# Fitting an antibody to the surface of SdhE

A small protein rich in lysines and other polar residues poses an awkward chemical problem. Water already serves its surface well, so a binder must repay the water it displaces with hydrogen bonds, paired charges or close packing. Our target was such a protein, the FAD assembly factor SdhE from Alphaproteobacteria.

Here is its sequence: MSFNSLKKTIKYRVSYSGTKETDILYKRYFINQLDKFNQKDLEDIESLLNQFSDNEIYNFLTSKVIIPLEFKRIFNKILNEK

And here is the antibody Fv we began with: VH: QVQLKESGPGLVAPSQSLSITCTVSGFSLSDYVLHWVRQPPGKGLEWLGVILFTGSTSYNSALMSRVSISKDNSKSQVFLKMKSLQTDDTAMYYCARDYIDDDYGHANIDYWGQGTSVTVSS VL: QAVVTQESALTTSPGETVTLTCRSSTGAVASRHHVNWVQEKPDHLFTGLIGGTSNRLPGVPARFSGSLIGDKAALTITGAQTEDEAIYFCALQVPYPVVFGGGTKLTVL

Here is the predicted structure of the unmutated complex.
């Protein structure tokens, strides 16, 4: 799966979410950081976007629900904005 | 010139399966998202599903157990498959192109196929 | 799922300004809903007009414009022409599912 196809797919999926609150977080954590992610990061992000609803991802990003162990690495990178 | 063309069986018996092919030209399927949409006679448009750049799909929740979308980028083809057809699946079936505008961050459904008629009748 | 509602039919005359509206059952239509407007002409000729609520797609005549008016999305045709007689669908896109309105049949007499 090509790096450019993954990047386009993630950008398409997270450009809007149906709520203002989730759109703000998606822009902050995915759109604004898109260039820092490598191939493995993008694959893991696509996997989490395919596996969880927008509401579930919102709860992960706002620390309302414990992040599943298999996604802990990528969420740590997503939440570390440096 | 951007073109999309649907090709399907025309007539299908109840309980049988439907396969429709959307053949595209003038653009690469690796650069665009495609939607499948249907229009029953005398009615409005119903979204069936979408296939993304990577081949990931999402479907209308009311139909998701019966609908499958796939593509072959090298053949410039997108496929719609539906199973367990009933008479109320009679409709015109369309594929439509979509992309994210990088400058504006929004999706744009711009080009549609001519549609193919599917009648479900015994 | 949201129900998207449009006027069933509107009549206008050549040169007049007409506005079609698009309303969602789930609340106000906002810029984040990325409204698309699509034209259907005979025989089943569908063409995209507006994406992202207000962006006119390439090749679409300047008389077509999209906007938000109050809690609704709107398609305005400034100086309608006889070839604008068609059915117009709005769609709310986030980014999926895509929810279409019922369509407005515009007659230009």
């Amino acid at each position: 799966m090509s790096f450019n196809s993954l990047k386009k797919t993630i950008k398409y999926r997270v450009s809007y979410s149906g709520t203002k609150e989730t759109d703000i977080l998606y822009k902050r954590y995915f759109i604004n950081q898109l260039d820092k992610f490598n191939q493995k990061d993008l694959e893991d992000i696509e996997s989490l976007l395919n596996q969880f609803s927008d509401n579930e991802i919102y709860n992960f990003l706002t620390s309302k629900v414990i992040i599943p162990l298999e996604f802990k690495r990528i969420f740590n990178k997503i939440l570390n904005e440096k | 010139q951007v073109q999309l063309k649907e090709s399907g069986p025309g007539l299908v018996a109840p309980s049988q399966s439907l396969s429709i092919t959307c053949t595209v030209s003038g653009f690469s399927l690796s650069d665009y998202v495609l939607h499948w949409v249907r229009q029953p006679p005398g009615k409005g448009l119903e979204w069936l599903g979408v296939i993304l750049f990577t081949g990931s799909t999402s479907y209308n929740s009311a139909l998701m157990s019966r609908v499958s979308i796939s593509k072959d980028n090298s053949k410039s083809q997108v496929f719609l498959k539906m199973k367990s057809l009933q008479t109320d699946d009679t409709a015109m079936y369309y594929c439509a192109r979509d992309y994210i505008d990088d400058d504006y961050g929004h999706a744009n459904i711009d080009y549609w196929g001519q549609g193919t008629s599917v009648t479900v009748s015994s | 799922q949201a129900v998207v509602t449009q006027e069933s039919a509107l009549t206008t005359s050549p040169g007049e300004t007409v506005t079609l509206t698009c309303r969602s059952s789930t609340g106000a239509v906002a810029s984040r809903h990325h409204v698309n407007w699509v034209q259907e002409k005979p025989d089943h000729l569908f063409t995209g007009l507006i994406g992202g609520t207000s962006n006119r797609l390439p090749g679409v005549p300047a008389r077509f414009s999209g906007s938000l008016i109050g809690d609704k999305a709107a398609l305005t045709i400034t100086g309608a022409q006889t070839e604008d007689e068609a059915i117009y669908f709005c769609a709310l896109q986030v980014p999926y599912p895509v929810v279409f309105g019922g369509g407005t049949k515009l007659t230009v007499l």

All the structures and binding effects I'll describe were predicted by a model, and none was measured. I'll mark the antibody's heavy and light chains H: and L: and leave target residues unprefixed. Numbering is sequential along each chain rather than by an antibody scheme. A script chose the replacements, building each candidate on the best design so far, which I'll call the incumbent.

## Around the binding loops

The first candidate combined H:S30T in CDR-H1 with H:D98A in CDR-H3. From what the model said, the pair likely diminished binding. One replacement added a methyl group and the other removed a negative charge, but neither this candidate nor the starting design could be placed reliably on the target, so I have no contacts to explain the result.

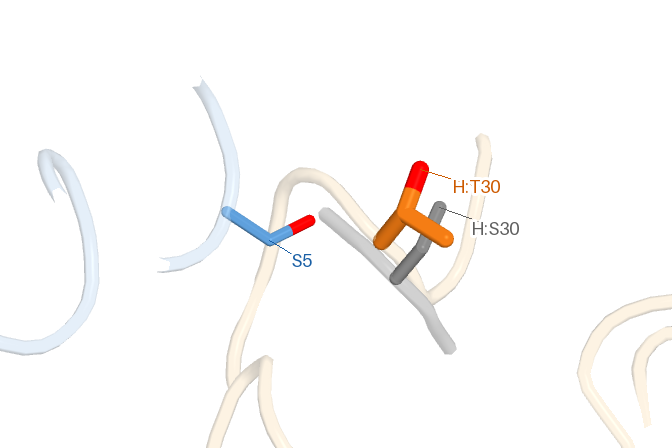
H:S30T with target Ser5, where, as in all the close-ups, the old side chain is gray, the new one orange and the target's residues blue. Each close-up shows one of several predicted models, with close polar atoms joined by dashes; the discussion ignores those that don't recur across predictions.

Next came H:L52N and H:T54F in CDR-H2, with H:I100L in CDR-H3. I'd call that set a predicted loser for binding. The binding geometry stayed uncertain, and the effects of the new amide, the new ring and the reshaped aliphatic side chain could not be separated.

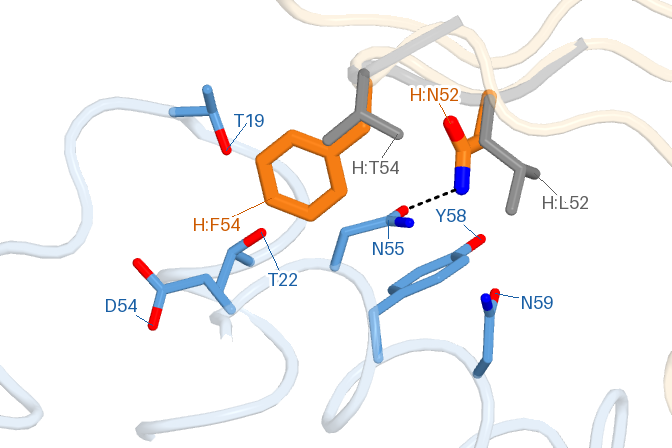
H:T54F and H:L52N, with the old binder laid onto the new pose, alongside target Thr19, Thr22, Asp54, Asn55, Tyr58 and Asn59.

Once H:D98N was made along with L:P95G in CDR-L3, the binder was expected to grip more loosely than the incumbent. These replacements neutralized a charge and freed a stretch of backbone, but again no trustworthy complex emerged to interpret.

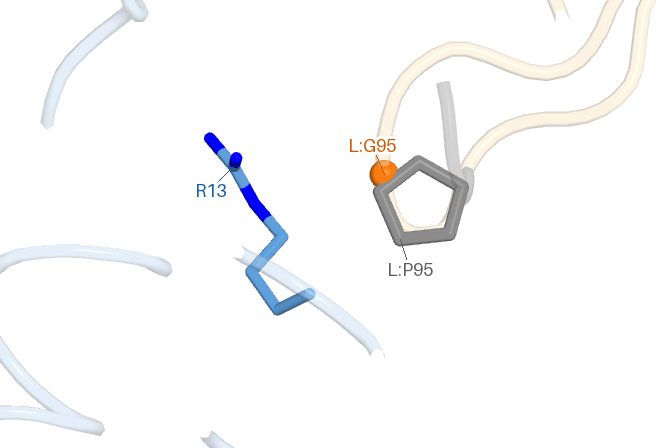
L:P95G and target Arg13, with the old binder superimposed on the new pose.

The modeling suggested that H:D98E, together with L:R32L in CDR-L1, loosened binding. A longer acid and the loss of a positive charge still left the antibody without a settled position, so the cause was unclear. The starting design remained the incumbent.

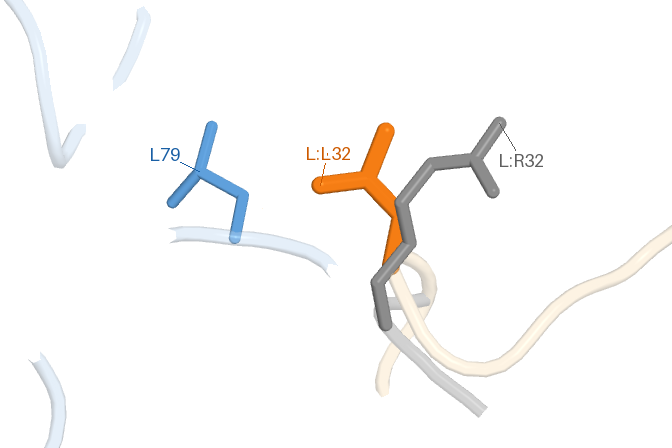
L:R32L and target Leu79, with the old binder overlaid on the new pose.

## The CDR-H3 loop

Then H:I100F was assessed alone, and the computed verdict was strongly beneficial. With isoleucine there had been no dependable pose. Now there was one, in which H:Phe100 lay against Lys11, Tyr12 and Ser15 on a target helix.

Those residues span about one helical turn. My inference is that a broad, flat ring could cover the lysine's hydrocarbon stem and the neighboring tyrosine together, as a compact, branched side chain could not. This candidate became the incumbent.

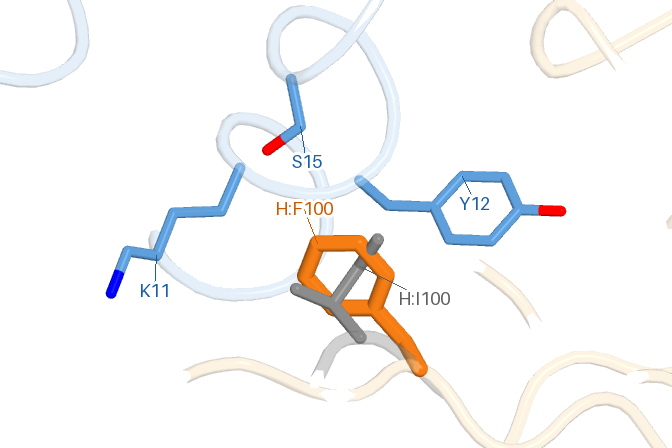
H:I100F with target Lys11, Tyr12 and Ser15.

## The loops facing Lys8 to Tyr16

With H:D31Y and H:V33I in CDR-H1, plus L:Y96E in CDR-L3, predicted binding was far poorer. H:Asp31 had formed a salt bridge with Lys8, which the tyrosine merely grazed. L:Tyr96 had rested on Tyr12 and Arg13, whereas glutamate found no lasting partner.

H:Ile33 still met Tyr12, but H:Phe53 and H:Asp98 lost their hold on it. New packing between L:Gln93 and Tyr16 apparently did not compensate. Any of the replacements could have contributed.

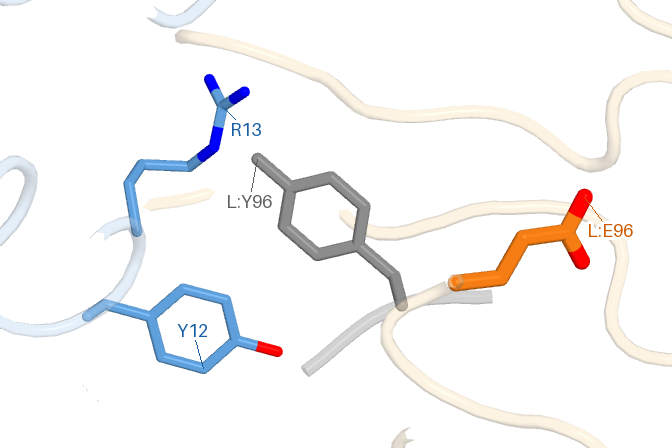
L:Y96E with target Tyr12 and Arg13.

According to the model, L:P95R alone likely diminished binding. The proline had nestled against Tyr12, Arg13 and Tyr16, while arginine only brushed Arg13, Leu49 and Asp54. Other binder residues lost packing on Tyr12, Tyr16 and Thr19. I suspect a long, positive side chain was hard to accommodate beside the target's own Arg13.

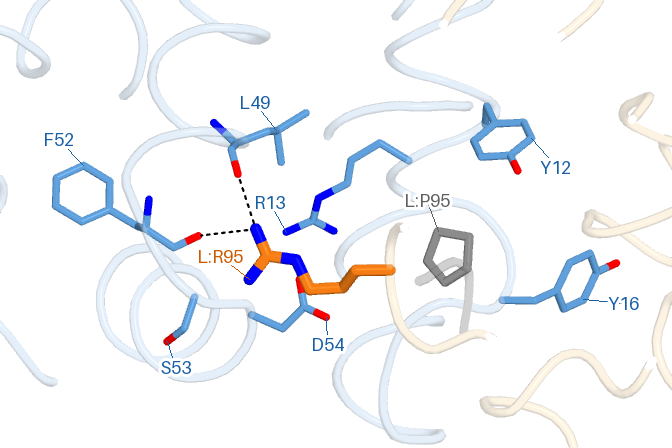
L:P95R with target Tyr12, Arg13, Tyr16, Leu49, Phe52, Ser53 and Asp54.

The next candidate carried H:T54S in CDR-H2, and I'd call it neutral for predicted binding. Without threonine's methyl group, the residue gave up packing on Ser5, Leu6 and Glu46 but stayed against Met1 and Thr9. It kept its backbone hydrogen bond to Thr9 and its hydrogen bond to Glu46, and added a side-chain bond to Thr9. The polar gain may have balanced the lost packing. The incumbent stayed, with its threonine.

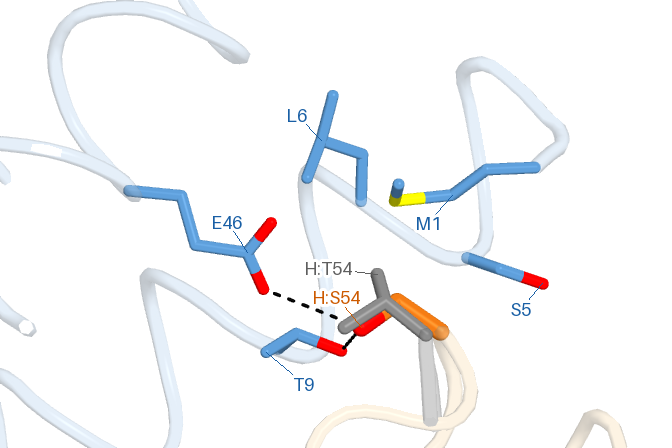
H:T54S with target Met1, Ser5, Leu6, Thr9 and Glu46.

Once H:V33I was made on its own, the modeled grip was looser than the incumbent's. Isoleucine packed against Tyr12 as valine had, yet H:Phe53, H:Asp98 and H:Ala107 all stopped doing so. One extra carbon probably crowded the space around that ring. Notice that a replacement can keep its own contact while costing its neighbors theirs.

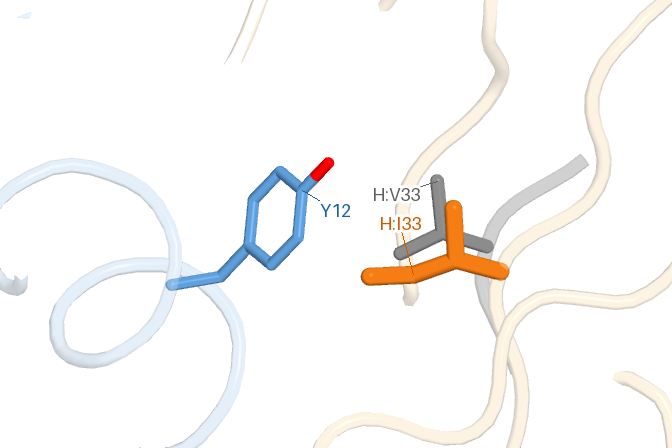
H:V33I with target Tyr12.

The modeling suggested that H:V33T, H:F53L and L:Q93R together greatly loosened binding. In the incumbent, all of these positions converged on Tyr12. H:Val33 pressed against it, L:Gln93 hydrogen-bonded to it, and H:Phe53 covered it along with Ser5, Lys8 and Thr9. After the replacements, the model could no longer place the antibody with confidence. Changing polarity, shape and charge around one tyrosine was plausibly too much, though no single culprit was isolated.

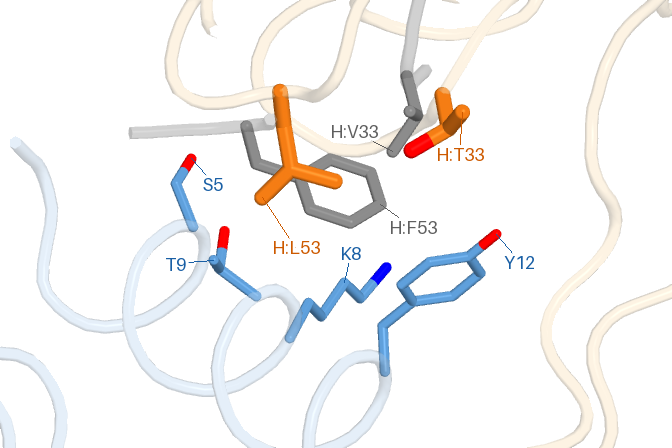
H:F53L and H:V33T with target Ser5, Lys8, Thr9 and Tyr12.

For H:A107Q in CDR-H3, paired with L:P95S, the computed verdict was beneficial. H:Ala107 had simply touched Tyr12, and glutamine's amide now hydrogen-bonded to it. L:Ser95 gave up the proline's packing and made no persistent contact.

Around them, H:Leu52 reached Arg13, H:Thr54 gained a hydrogen bond to Thr9, and L:Arg32 traded a bond to the Gly18 backbone for packing on Lys20. H:Phe53 and H:Asp98 lost packing on Tyr12, so that loss was evidently tolerable here. The glutamine's bond is a tempting explanation, but a small serine may also have let the loops settle differently. Both replacements were carried forward.

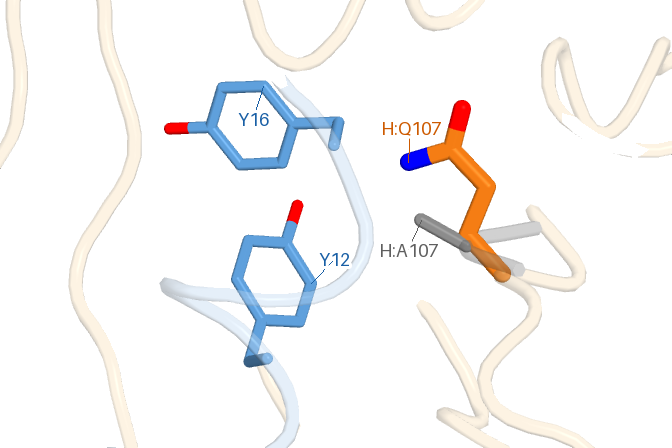
H:A107Q with target Tyr12 and Tyr16.

## The flanks at Thr9 and Tyr16

With H:T54N, H:T57E and L:Q93L, binding was predicted to be much poorer than the new incumbent's. H:Asn54 preserved the hydrogen bonds to Thr9 and Glu46 but shed packing on Met1, Leu6 and Glu46. Neither H:Thr57 nor H:Glu57 steadily engaged the target, although the adjacent H:Ser56 lost its bond to Asn50.

On the other flank, L:Leu93 only skimmed Tyr16, where glutamine had packed, and L:Pro97 came away from that ring. I infer that weakening both flanks outweighed the heavy chain's new contacts with Lys11 and Tyr12.

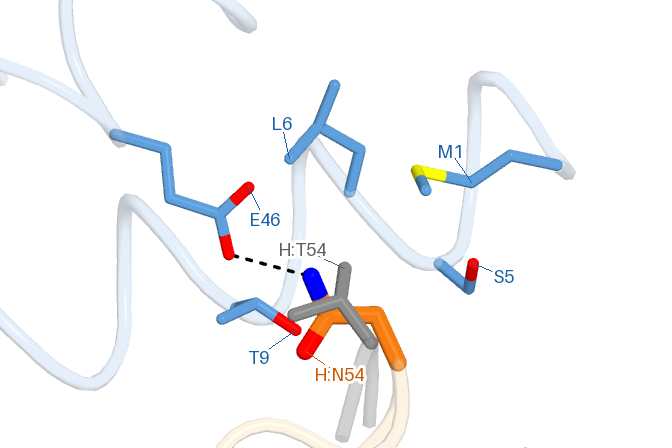
H:T54N with target Met1, Ser5, Leu6, Thr9 and Glu46.

From what the model said, H:T54S with L:P97G likely diminished binding. Serine again kept the hydrogen bonds with less packing. Glycine lost the proline's contacts with Tyr12 and Tyr16, while L:Arg32 slipped off Lys20 and L:His34 off Ser15. Since H:T54S alone had looked neutral in an earlier incumbent, my suspicion falls on L:P97G, which removed both a packing surface and a backbone restraint.

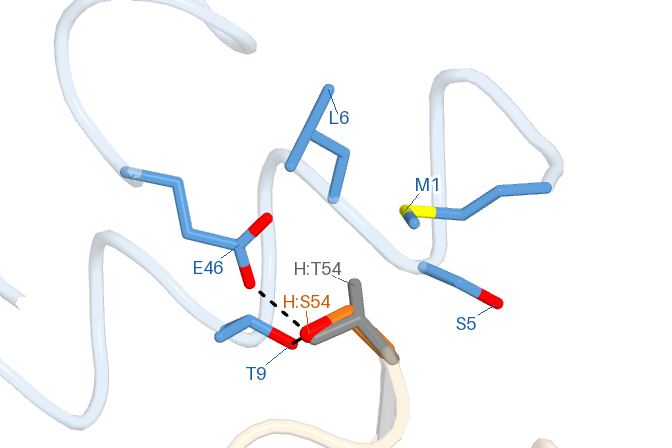
H:T54S shown among target Met1, Ser5, Leu6, Thr9 and Glu46.

Another candidate joined H:T54S to H:D102E in CDR-H3 and L:V94T in CDR-L3. I'd call this one a predicted winner. H:Glu102 retained the aspartate's packing and salt bridge with Lys11 and, being a carbon longer, also lay against Lys8. H:Ser54 behaved as before, and L:Thr94, like the valine, made only glancing contact around Tyr16.

Elsewhere, H:Ser30 gained a backbone hydrogen bond to Lys8 and L:Arg32 packed against Thr19, while H:Leu52 left Arg13 and L:His34 left Ser15. Fuller engagement of the lysines may explain the gain, but the credit belongs to the whole set, which entered the incumbent.

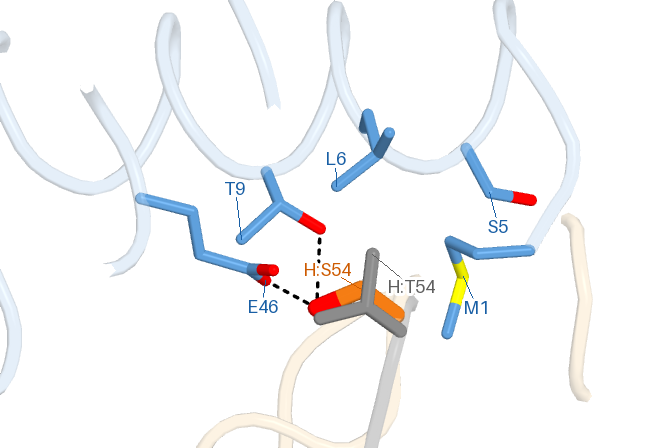
H:T54S beside target Met1, Ser5, Leu6, Thr9 and Glu46.

## Around Lys11 and Ser15

Once H:L52P, H:F100T and L:S95P were made, the binder was expected to grip far more loosely than the incumbent. H:Leu52 had packed against Thr9 and Tyr12, H:Phe100 had covered its helical turn, and L:Ser95 had lightly touched Tyr16 through Gly18. Afterward, no reliable pose remained. Losing the ring could have mattered, as could proline's constraints on either loop.

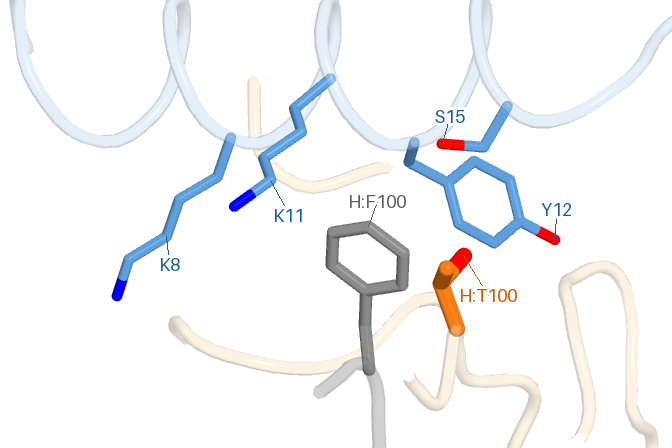
H:F100T with target Lys8, Lys11, Tyr12 and Ser15.

The modeled complex suggested that H:F100L, by itself, sharply loosened binding. Leucine still reached Lys11 but no longer Tyr12 or Ser15. H:Glu102 lost its packing on the lysines and H:Gln107 its bond to Tyr12, and fresh contacts from H:Phe53 and H:His106 did not make up the difference. Both leucine and the original isoleucine are hydrophobic, so I infer that this position needed the ring's size and shape as well.

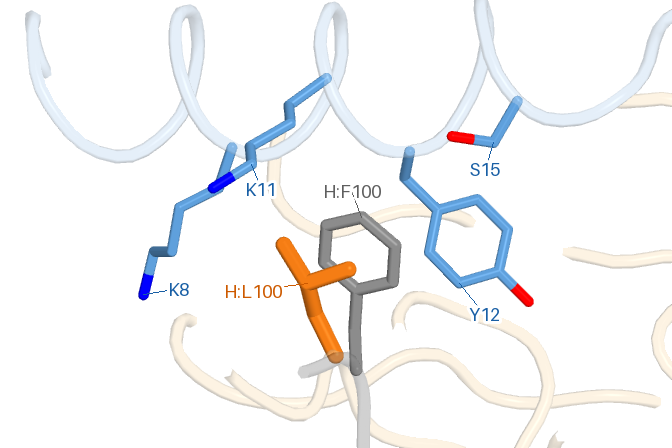
H:F100L with target Lys8, Lys11, Tyr12 and Ser15.

With H:G105T in CDR-H3 and L:Y96F, computed binding was much poorer. Before and after, the heavy-chain residue only grazed Ser15 and the light-chain residue only grazed Tyr16, so their own contacts explain little. H:Ser30 lost its bond to Lys8 and L:Pro97 its packing on Tyr16, while H:Leu52 regained Arg13. Perhaps the glycine's flexibility or the tyrosine's hydroxyl had supported the loop shapes.

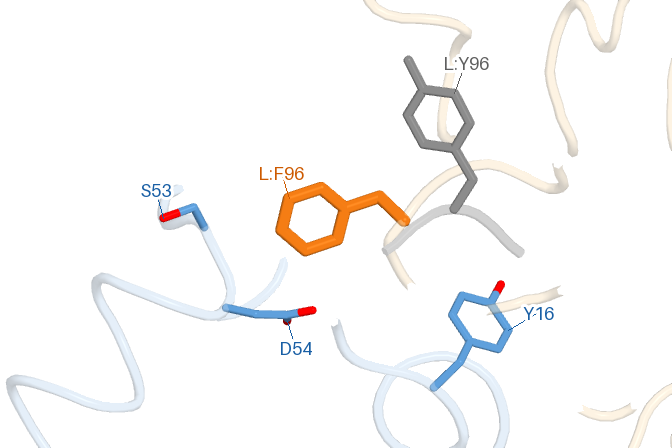
L:Y96F with target Tyr16, Ser53 and Asp54.

## The interface as a whole

The best design carried H:T54S, H:I100F, H:D102E, H:A107Q, L:V94T and L:P95S. It was predicted to bind far better than the start, with a confidently modeled interface.

Here is its sequence: VH: QVQLKESGPGLVAPSQSLSITCTVSGFSLSDYVLHWVRQPPGKGLEWLGVILFSGSTSYNSALMSRVSISKDNSKSQVFLKMKSLQTDDTAMYYCARDYFDEDYGHQNIDYWGQGTSVTVSS VL: QAVVTQESALTTSPGETVTLTCRSSTGAVASRHHVNWVQEKPDHLFTGLIGGTSNRLPGVPARFSGSLIGDKAALTITGAQTEDEAIYFCALQTSYPVVFGGGTKLTVL

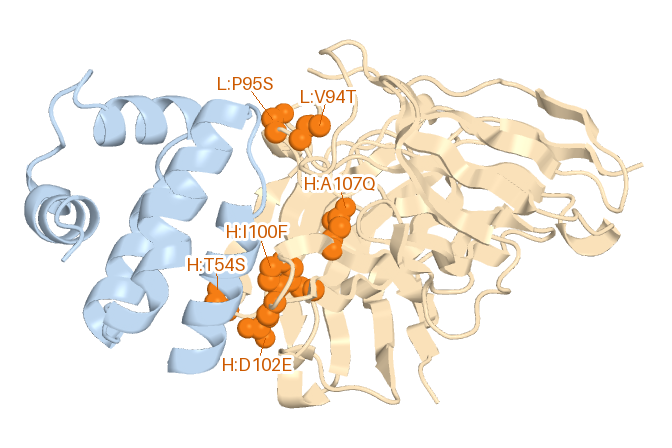
The whole final complex, with the target pale blue, the binder pale orange and the side chains that differ from the start as orange spheres.

So what does this target want? Most clearly, the predictions favored an aromatic ring, H:Phe100, across Lys11, Tyr12 and Ser15. They favored a close enclosure for Tyr12, with nonpolar packing from H:Val33, H:Leu52 and H:Phe53 and hydrogen bonds from H:Asp98 and H:Gln107.

Around that center, the favored design matched charges, setting H:Asp31 against Lys8, H:Glu102 against Lys11 and L:Arg32 against Asp23. The small hydroxyl side chains of H:Ser54 and H:Ser56 served Thr9, Glu46 and Asn50, with threonine about as good at the former position, while L:Gln93 and L:Pro97 supported Tyr16. Many of these assignments rest on modeled contacts and grouped replacements, so hold them lightly.

The predictions argued most directly against an aliphatic substitute for H:Phe100, extra bulk at H:Val33 and arginine in the place of L:Ser95. More tentatively, they favored leaving H:Gly105 and L:Tyr96 alone, however little those residues touched the target.